Side-chain edits in a nanobody directed at a DUF559 domain-containing protein

The target, a DUF559 domain-containing protein from Pseudomonadota, had the sequence: MALRFRGPSPRTTARARRLRREATPAEKRLWNQIKDRRLAGHKFVRQVPIGPYFTDFVCREARLVVEVDGGQHCESAHDLRRDAFLRAEGFEVLRFWNVDIFGAMDGVLTAILARLPPTGEV

The starting binder, a nanobody, had the sequence: EVQLVESGGGLVQPGGSLTLSCAASGSTFSTYAVAWYRQAPGKKRELVAGIGPRGGTLYADSVKGRFTISRDNAKNSVYLQMNSLRAEDTAVYYCAVIEASGYLKFHWGQGTLVTVSS

Here is the predicted structure of the unmutated complex.
């Protein structure tokens, strides 16, 4: 229930499930490394709505959003507004290129670890 | 710019213990994740353990329960306590700082050799 709208219900849960998109290969690869509390015991949830925005991965305990980027280099007003909203809600946003997911996974996981508190904190 | 110096490697018998140290200089150590990697002859460099600035840790399955990573931010140092050492732990151990401001960037030490042999 972490990151859900206030007052969750079975109908709210079903709608969130219906809004989720199919994960990319890079997202699947990262998920396999962090699912089931595999990264330092922290719980990550995938494809989570936060306000009007859909996010790739979230650790609510750490207030950390992790995004996988398909290599677009063009910054848009929408992306800037999205990141500002997430940060205003108390989340830190960490982004990784697909090439890093496929070629430097250990570095990706260590960078995420840098943003996580000890297990059981908060 | 970060400079890293590993120490504490050596020859030890199976079942023995060693403590590796990694001292950092020249930068703000307390804000970085630090990791120990190792590379055995003929193998790729692999993650052994990592520790974040707030104390979160990560261990390779092969060392879980035997190795403990810790940090002392006042001394700009990270430690790897290695217990119940086995022949397969023989490797050059590297300390690394991983920076993720922008693209991932690794800062490597020179390495310290650990040999586990009877």
């Amino acid at each position: 229930m972490a990151l859900r709208f206030r007052g969750p219900s079975p109908r709210t849960t079903a709608r969130a499930r219906r809004l989720r998109r199919e994960a990319t290969p890079a997202e699947k690869r990262l998920w396999n490394q962090i699912k089931d509390r595999r990264l330092a015991g922290h719980k990550f949830v995938r494809q989570v709505p936060i306000g009007p925005y859909f996010t790739d991965f979230v650790c609510r305990e750490a207030r950390l959003v992790v995004e996988v980027d398909g290599g677009q280099h063009c910054e848009s007003a929408h992306d800037l507004r999205r990141d500002a909203f997430l940060r205003a809600e108390g989340f830190e946003v960490l982004r990784f290129w697909n090439v890093d997911i496929f070629g430097a996974m250990d570095g990706v996981l260590t960078a995420i670890l840098a943003r996580l508190p000890p297990t059981g904190e908060v | 710019e970060v400079q890293l110096v590993e120490s504490g490697g050596g020859l030890v018998q199976p079942g023995g213990s060693l403590t590796l140290s990694c001292a950092a200089s020249g930068s703000t150590f307390s804000t970085y994740a630090v990791a120990w990697y190792r590379q055995a002859p003929g193998k790729k460099r692999e993650l052994v353990a990592g520790i974040g600035p707030r104390g979160g840790t990560l261990y390779a399955d092969s060392v879980k329960g035997r190795f403990t990573i810790s940090r002392d931010n006042a001394k700009n140092s990270v430690y790897l306590q290695m217990n119940s050492l086995r022949a397969e732990d023989t490797a050059v151990y590297y300390c690394a700082v991983i920076e993720a401001s922008g693209y991932l960037k690794f800062h490597w030490g020179q390495g310290t050799l650990v040999t586990v042999s009877s």

The site centred on a target helix spanning Asp106 to Arg115, followed by a loop carrying Leu116, Pro117 and Pro118. Target residues Leu39 and Ala40 lay by the binder's CDR2, and Phe96, Trp97 and Asp100 by its CDR3, while the binder's framework residues Tyr37 and Leu47 rested on target Asp106. Numbering was sequential along each chain and followed no antibody scheme.

All structures and binding effects described here were computed estimates, presumably reasonable but never measured. Each mutant was built from, and compared with, the best design up to that point, called the template.

1. G56S/T57V/L104E altered two binder loops. Gly56 had grazed target Leu113 and Pro118, Thr57 had grazed target Ala40 and Leu113, and Leu104 had nestled among target Phe96, Asp100, Gly107 and Val108. The mutant was predicted to be a poorer binder than the template and was set aside. No reliable pose emerged, but glutamate would plausibly be unwelcome in a largely nonpolar patch beside an aspartate.

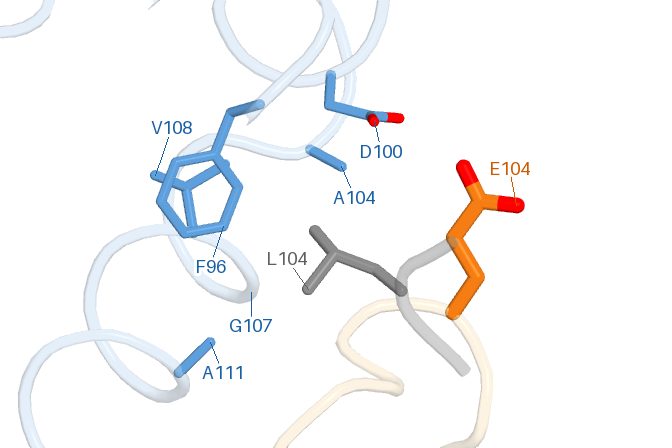
L104E is shown with target Phe96, Asp100 and Val108, the old side chain in gray, the new in orange and the target's residues in blue. Here and below, any dashes link polar atoms that lie close in one sampled model; a bond that most other predictions lack is treated as absent in the text.

2. T57A/I98A/L104I shortened Thr57, lightly touching target Ala40 and Leu113, and Ile98, which lay against target Thr110; it also reshaped Leu104 beside target Phe96. These edits yielded a looser predicted binder, with no dependable placement. Lost CDR3 packing may have contributed, since alanine has less reach and isoleucine branches closer to the backbone than leucine.

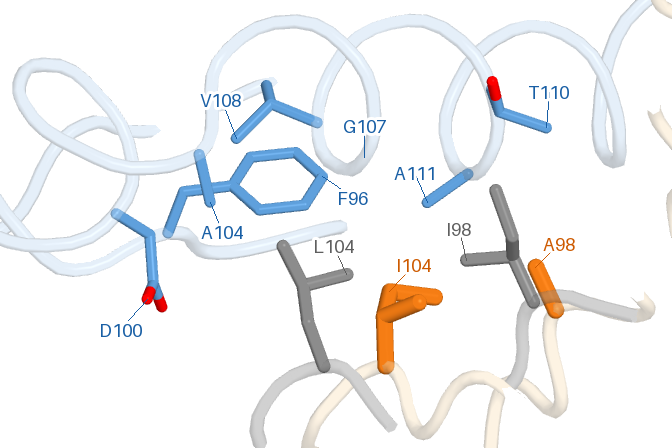
L104I and I98A are overlaid on the template's pose, near target Phe96, Val108 and Thr110.

3. G56K/F106M put a charge at Gly56, on the fringe of target Leu113 and Pro118, and replaced the CDR3 ring that covered target Gly107. The prediction was for worse binding, and the new contacts could not be assigned. A flat ring can lie close over a glycine, a fit that flexible methionine may have lost, although the lysine could equally have been responsible.

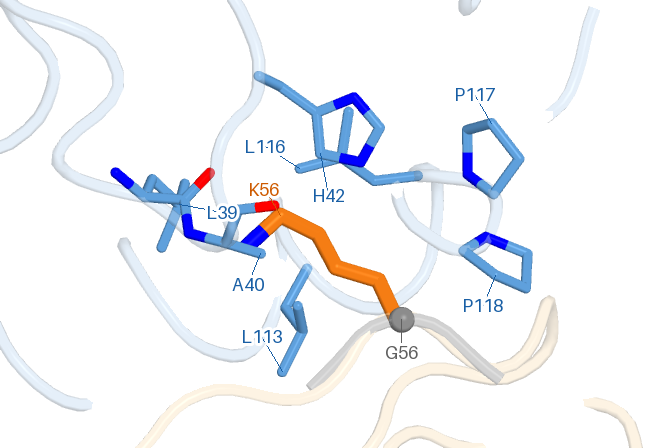
G56K is overlaid on the template's pose, among target Ala40, Leu113 and Pro118.

4. G56W changed only the CDR2 glycine that skimmed target Leu113 and Pro118. This mutant was expected to bind less tightly than the template. Its position on the target was uncertain, but the indole was probably too bulky for the space beside the target loop.

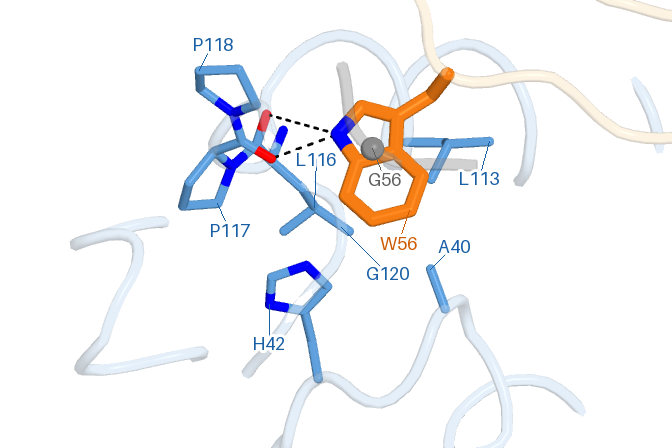
G56W is shown with target Leu113, Leu116, Pro117 and Pro118.

5. G52N/L104I replaced Gly52 of CDR2, in slight contact with target Leu113 and Ala114, and Leu104, seated against target Phe96 and Val108. The result was likely a poorer binder than the template, by prediction, and lacked a trustworthy pose. Either crowding of the helix by asparagine or the altered branching of isoleucine might have accounted for this.

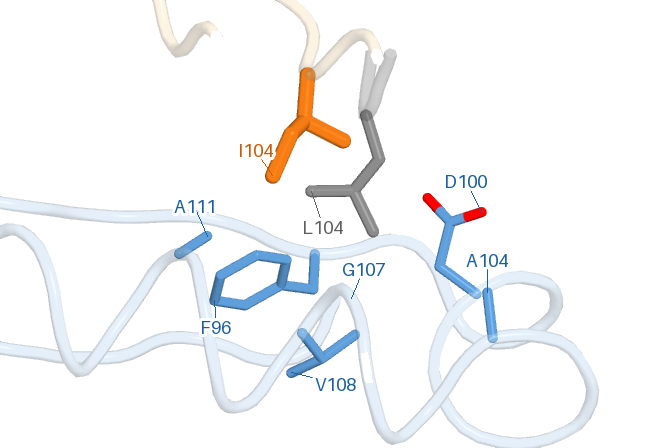
L104I is overlaid on the template's pose, beside target Phe96, Gly107 and Val108.

6. G50I added a branched side chain at the base of CDR2, where glycine had just reached target Leu113. Applied alone, it gave a looser binder in the model. No convincing complex formed, suggesting that this position had to stay small to let the helix approach, even with a hydrophobic partner nearby.

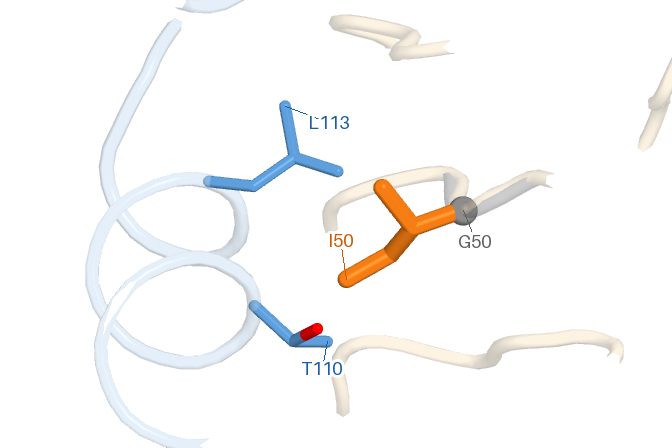
G50I is overlaid on the template's pose, next to target Thr110 and Leu113.

7. G50P/G52P/I98L replaced two glycines bordering target Leu113, together with the isoleucine resting on target Thr110. The computed verdict was worse, with no settled pose. Proline restricts the backbone and removes an amide hydrogen, so the pair may have distorted CDR2; the effect of Leu98 could not be separated.

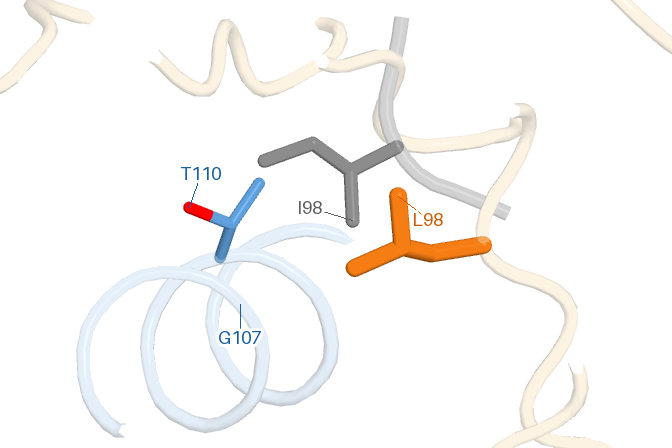
I98L is shown with target Gly107 and Thr110.

8. A100V/L104T enlarged the binder's Ala100, which brushed target Ala111, and shortened Leu104, which reached target Phe96 and Val108. The mutant was modelled as binding less tightly than the template. Its contacts remained unresolved, though the smaller, more polar threonine would presumably fill the leucine's patch less well.

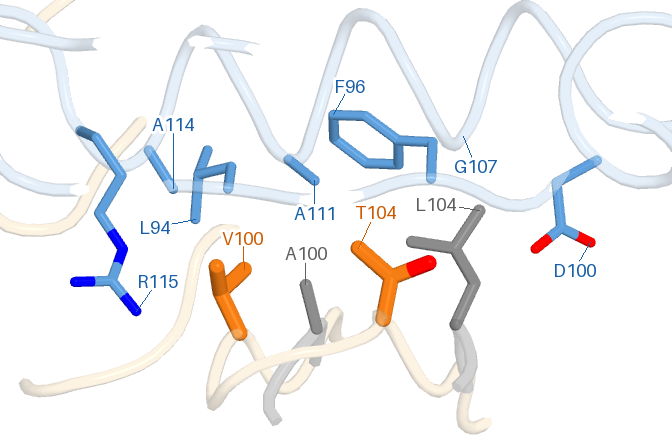
L104T and A100V are shown with target Phe96, Gly107 and Ala111.

9. G56S/Y103P/L104A changed Gly56 at the edge of target Leu113 and Pro118, Tyr103 against target Trp97, and Leu104 against target Phe96 and Val108. The model indicated a poorer binder than the template and could not place it reliably. Removing two large CDR3 side chains probably cost packing, and proline may also have bent the loop.

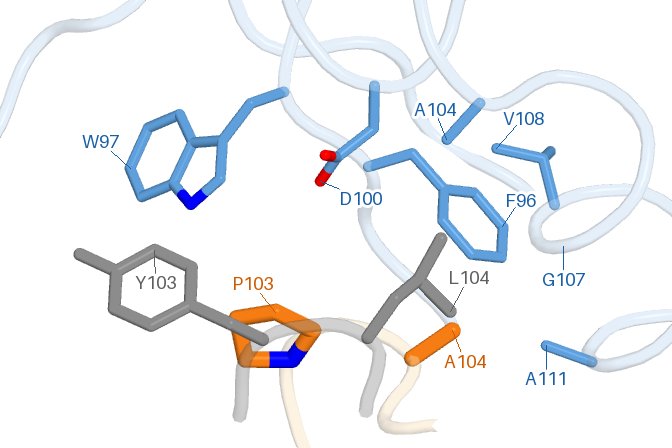
L104A and Y103P are overlaid on the template's pose, with target Phe96, Trp97 and Asp100.

10. A33V/L58R/Y103N involved all three CDRs. Ala33 had contacted target Thr110 and Ala114, Leu58 had lain on target Leu39 and Leu113, and Tyr103 had met target Trp97. Together the edits produced looser predicted binding and no credible pose. A charge between the target's leucines was one plausible cause, and crowding of the helix by valine another.

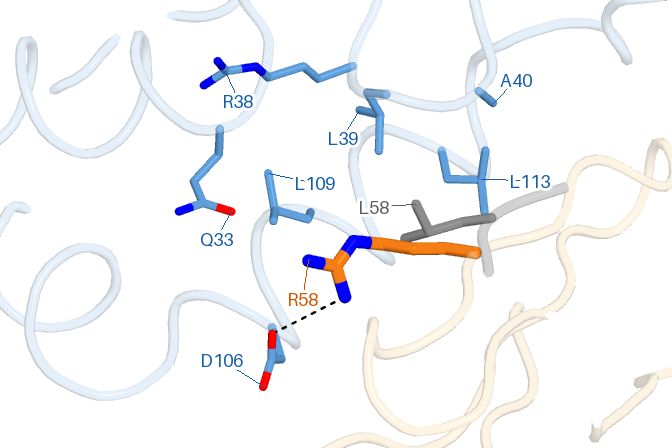
L58R is shown with target Leu39, Leu109 and Leu113.

11. A35L/G50N/G56S enlarged three small residues with marginal contacts: Ala35 to target Thr110, Gly50 to target Leu113, and Gly56 to target Leu113 and Pro118. Predicted binding came out worse, leaving the starting design as the template. The geometry was uncertain, but added bulk at positions 35 and 50 may have held the helix away.

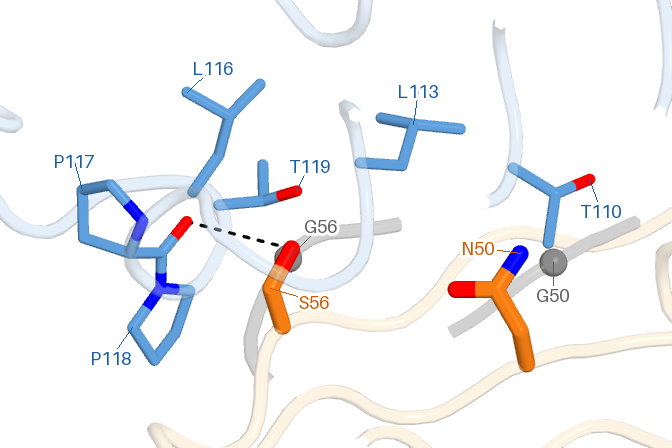
G56S and G50N are shown with target Thr110, Leu113 and Pro118.

12. I51V/Y103R trimmed Ile51, which scarcely met target Leu113, and replaced the tyrosine lying against target Trp97. This mutant was predicted to bind more tightly than the template and took its place. Arg103 kept the contact with target Trp97, extended to Val99 and formed a salt bridge with Asp100, which also gained a hydrogen bond from the backbone of binder Leu104. Val51 remained peripheral, so the new charge pair was the likelier cause, although neither edit was tested alone.

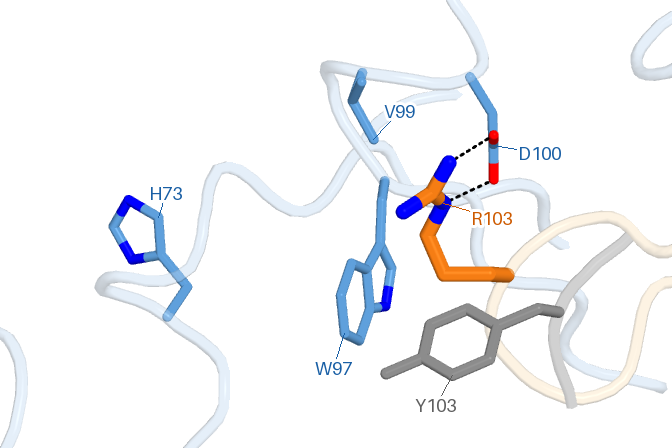
Y103R is shown with target Trp97, Val99 and Asp100.

13. V51I/G56V/S101G restored Ile51 and replaced Gly56, both at positions only grazing target Leu113, and removed a CDR3 serine with no persistent target contact. The model rated it a far better binder, and it became the template. Val56 packed against target Leu116, Pro117 and Pro118, whereas Ile51 and Gly101 gained no contacts. A compact nonpolar side chain seemed to suit this loop better than polar serine, charged lysine or bulky tryptophan, though valine's share of the gain was not isolated.

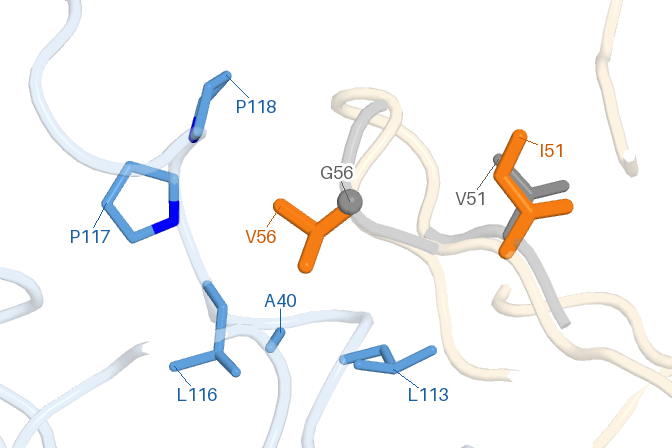
G56V and V51I are shown with target Leu113, Leu116, Pro117 and Pro118.

14. A33S added a hydroxyl to the CDR1 alanine that now rested on target Thr110. This single edit yielded a tighter predicted binder and was carried forward. Ser33 retained that packing and hydrogen-bonded to the backbone of target Thr110 and Ala114. Serine was apparently small enough to fit against the helix while engaging its polar main chain.

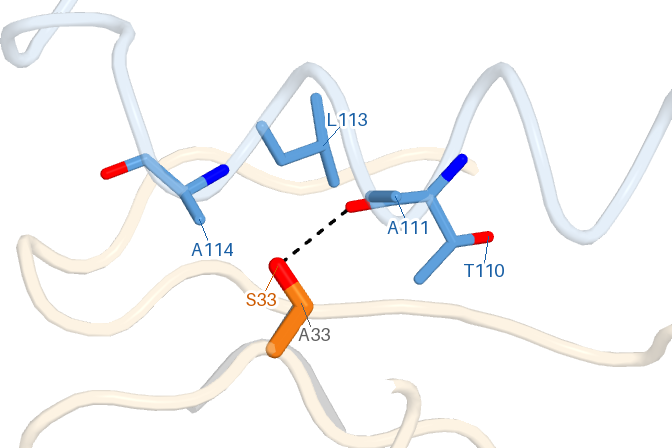
A33S is shown with target Thr110 and Ala114.

15. G52N/V56L enlarged Gly52, in faint contact with target Leu113, and Val56, seated on target Leu116, Pro117 and Pro118. The prediction was far worse, and the template was kept. Asn52 packed against target Leu113 and hydrogen-bonded to the backbone of Leu113 and Leu116, while Leu56 met target Ala40, Leu113 and Leu116 but left both prolines. Binder Ser33 lost its bond and packing to target Thr110, and binder Pro53 lost target Ala114. The larger residues seemed to gain their contacts by displacing existing ones.

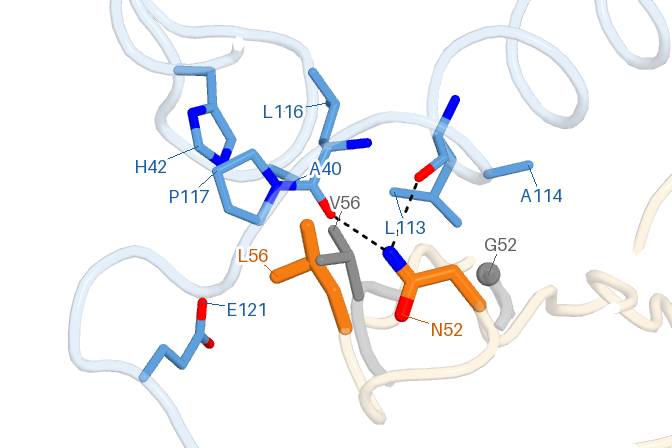
V56L and G52N are shown with target Ala40, Leu113 and Leu116.

16. A35N introduced an amide in CDR1, where alanine had only brushed target Thr110. The mutant was computed to bind far less tightly than the template and was discarded. Asn35 packed against target Thr110 and hydrogen-bonded to it, but binder Ser33 lost its bond to target Ala114, and binder Val56 exchanged target Leu116 for Leu113. The added bulk probably shifted the binder on the helix, at a cost the new bond did not repay.

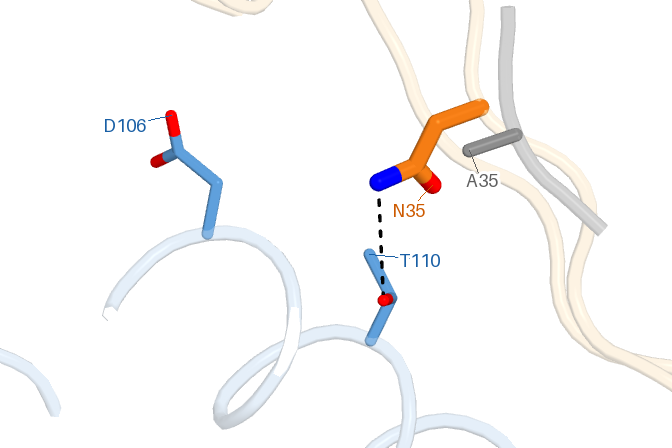
A35N is shown with target Asp106 and Thr110.

17. G52N/L58N/R103P replaced Gly52, bordering target Leu113; Leu58, now against target Leu109 and Leu113; and Arg103, which engaged target Trp97, Val99 and Asp100. It was predicted to be a much poorer binder than the template and was not retained. No reliable pose was obtained, but proline could not preserve the salt bridge, and Asn58 was presumably a poor partner for leucines.

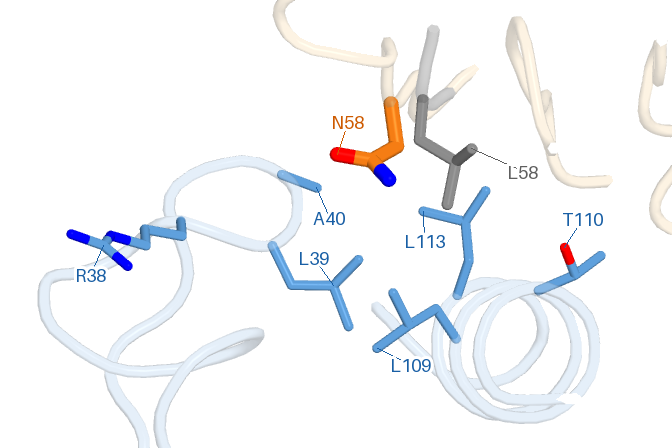
L58N is shown with target Leu39, Leu109 and Leu113.

The best design overall was mutant 14, which carried A33S/G56V/S101G/Y103R. Its interface was modelled with confidence, and it was predicted to bind far better than the starting nanobody.

Its sequence was: EVQLVESGGGLVQPGGSLTLSCAASGSTFSTYSVAWYRQAPGKKRELVAGIGPRGVTLYADSVKGRFTISRDNAKNSVYLQMNSLRAEDTAVYYCAVIEAGGRLKFHWGQGTLVTVSS

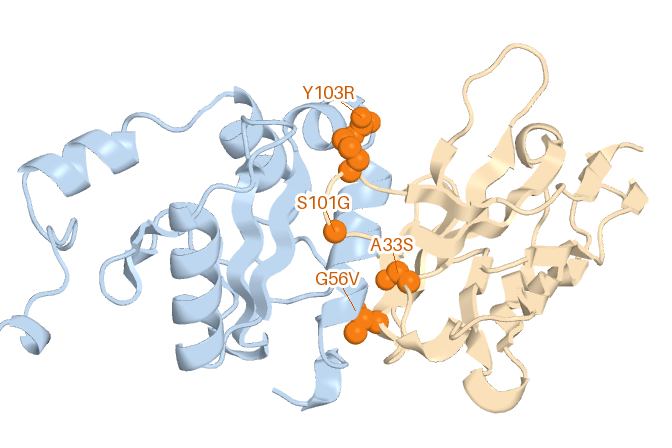
The whole final complex is shown with the target in pale blue, the binder in pale orange and the side chains that differ from the start as orange spheres.

The predictions favored a binder that lay close along the target helix and held both flanks. On one flank, they favored a long, positively charged side chain at binder position 103, able to lie on target Trp97 and Val99 and pair with Asp100. Beside it, binder Leu104 filled the patch around target Phe96 and Val108; every mutant that replaced it fared worse, though always alongside other edits. On the other flank, they favored a compact hydrophobic residue, valine, at position 56 against target Leu116 to Pro118, supported by binder Arg54 on the prolines and binder Leu58 on target Leu109 and Leu113.

Along the helix, the preferred residue at position 33 was serine, a small hydrogen-bond donor. Binder Tyr37 and Leu47 met target Asp106, the tyrosine forming a hydrogen bond. Nonpolar packing came from binder Phe106 over target Ala104 and Gly107, binder Ile98 on target Thr110 and Ala111, and binder Pro53 on target Ala114.

The predictions disfavored added bulk at binder Ala35 and Gly50, and tryptophan at position 56. Less certainly, because the edits came in combination, they disfavored enlarging Gly52, introducing proline into the contact loops, and placing polar or charged residues at positions 58 and 104. New hydrogen bonds accompanied better predicted binding only where the surrounding contacts stayed intact.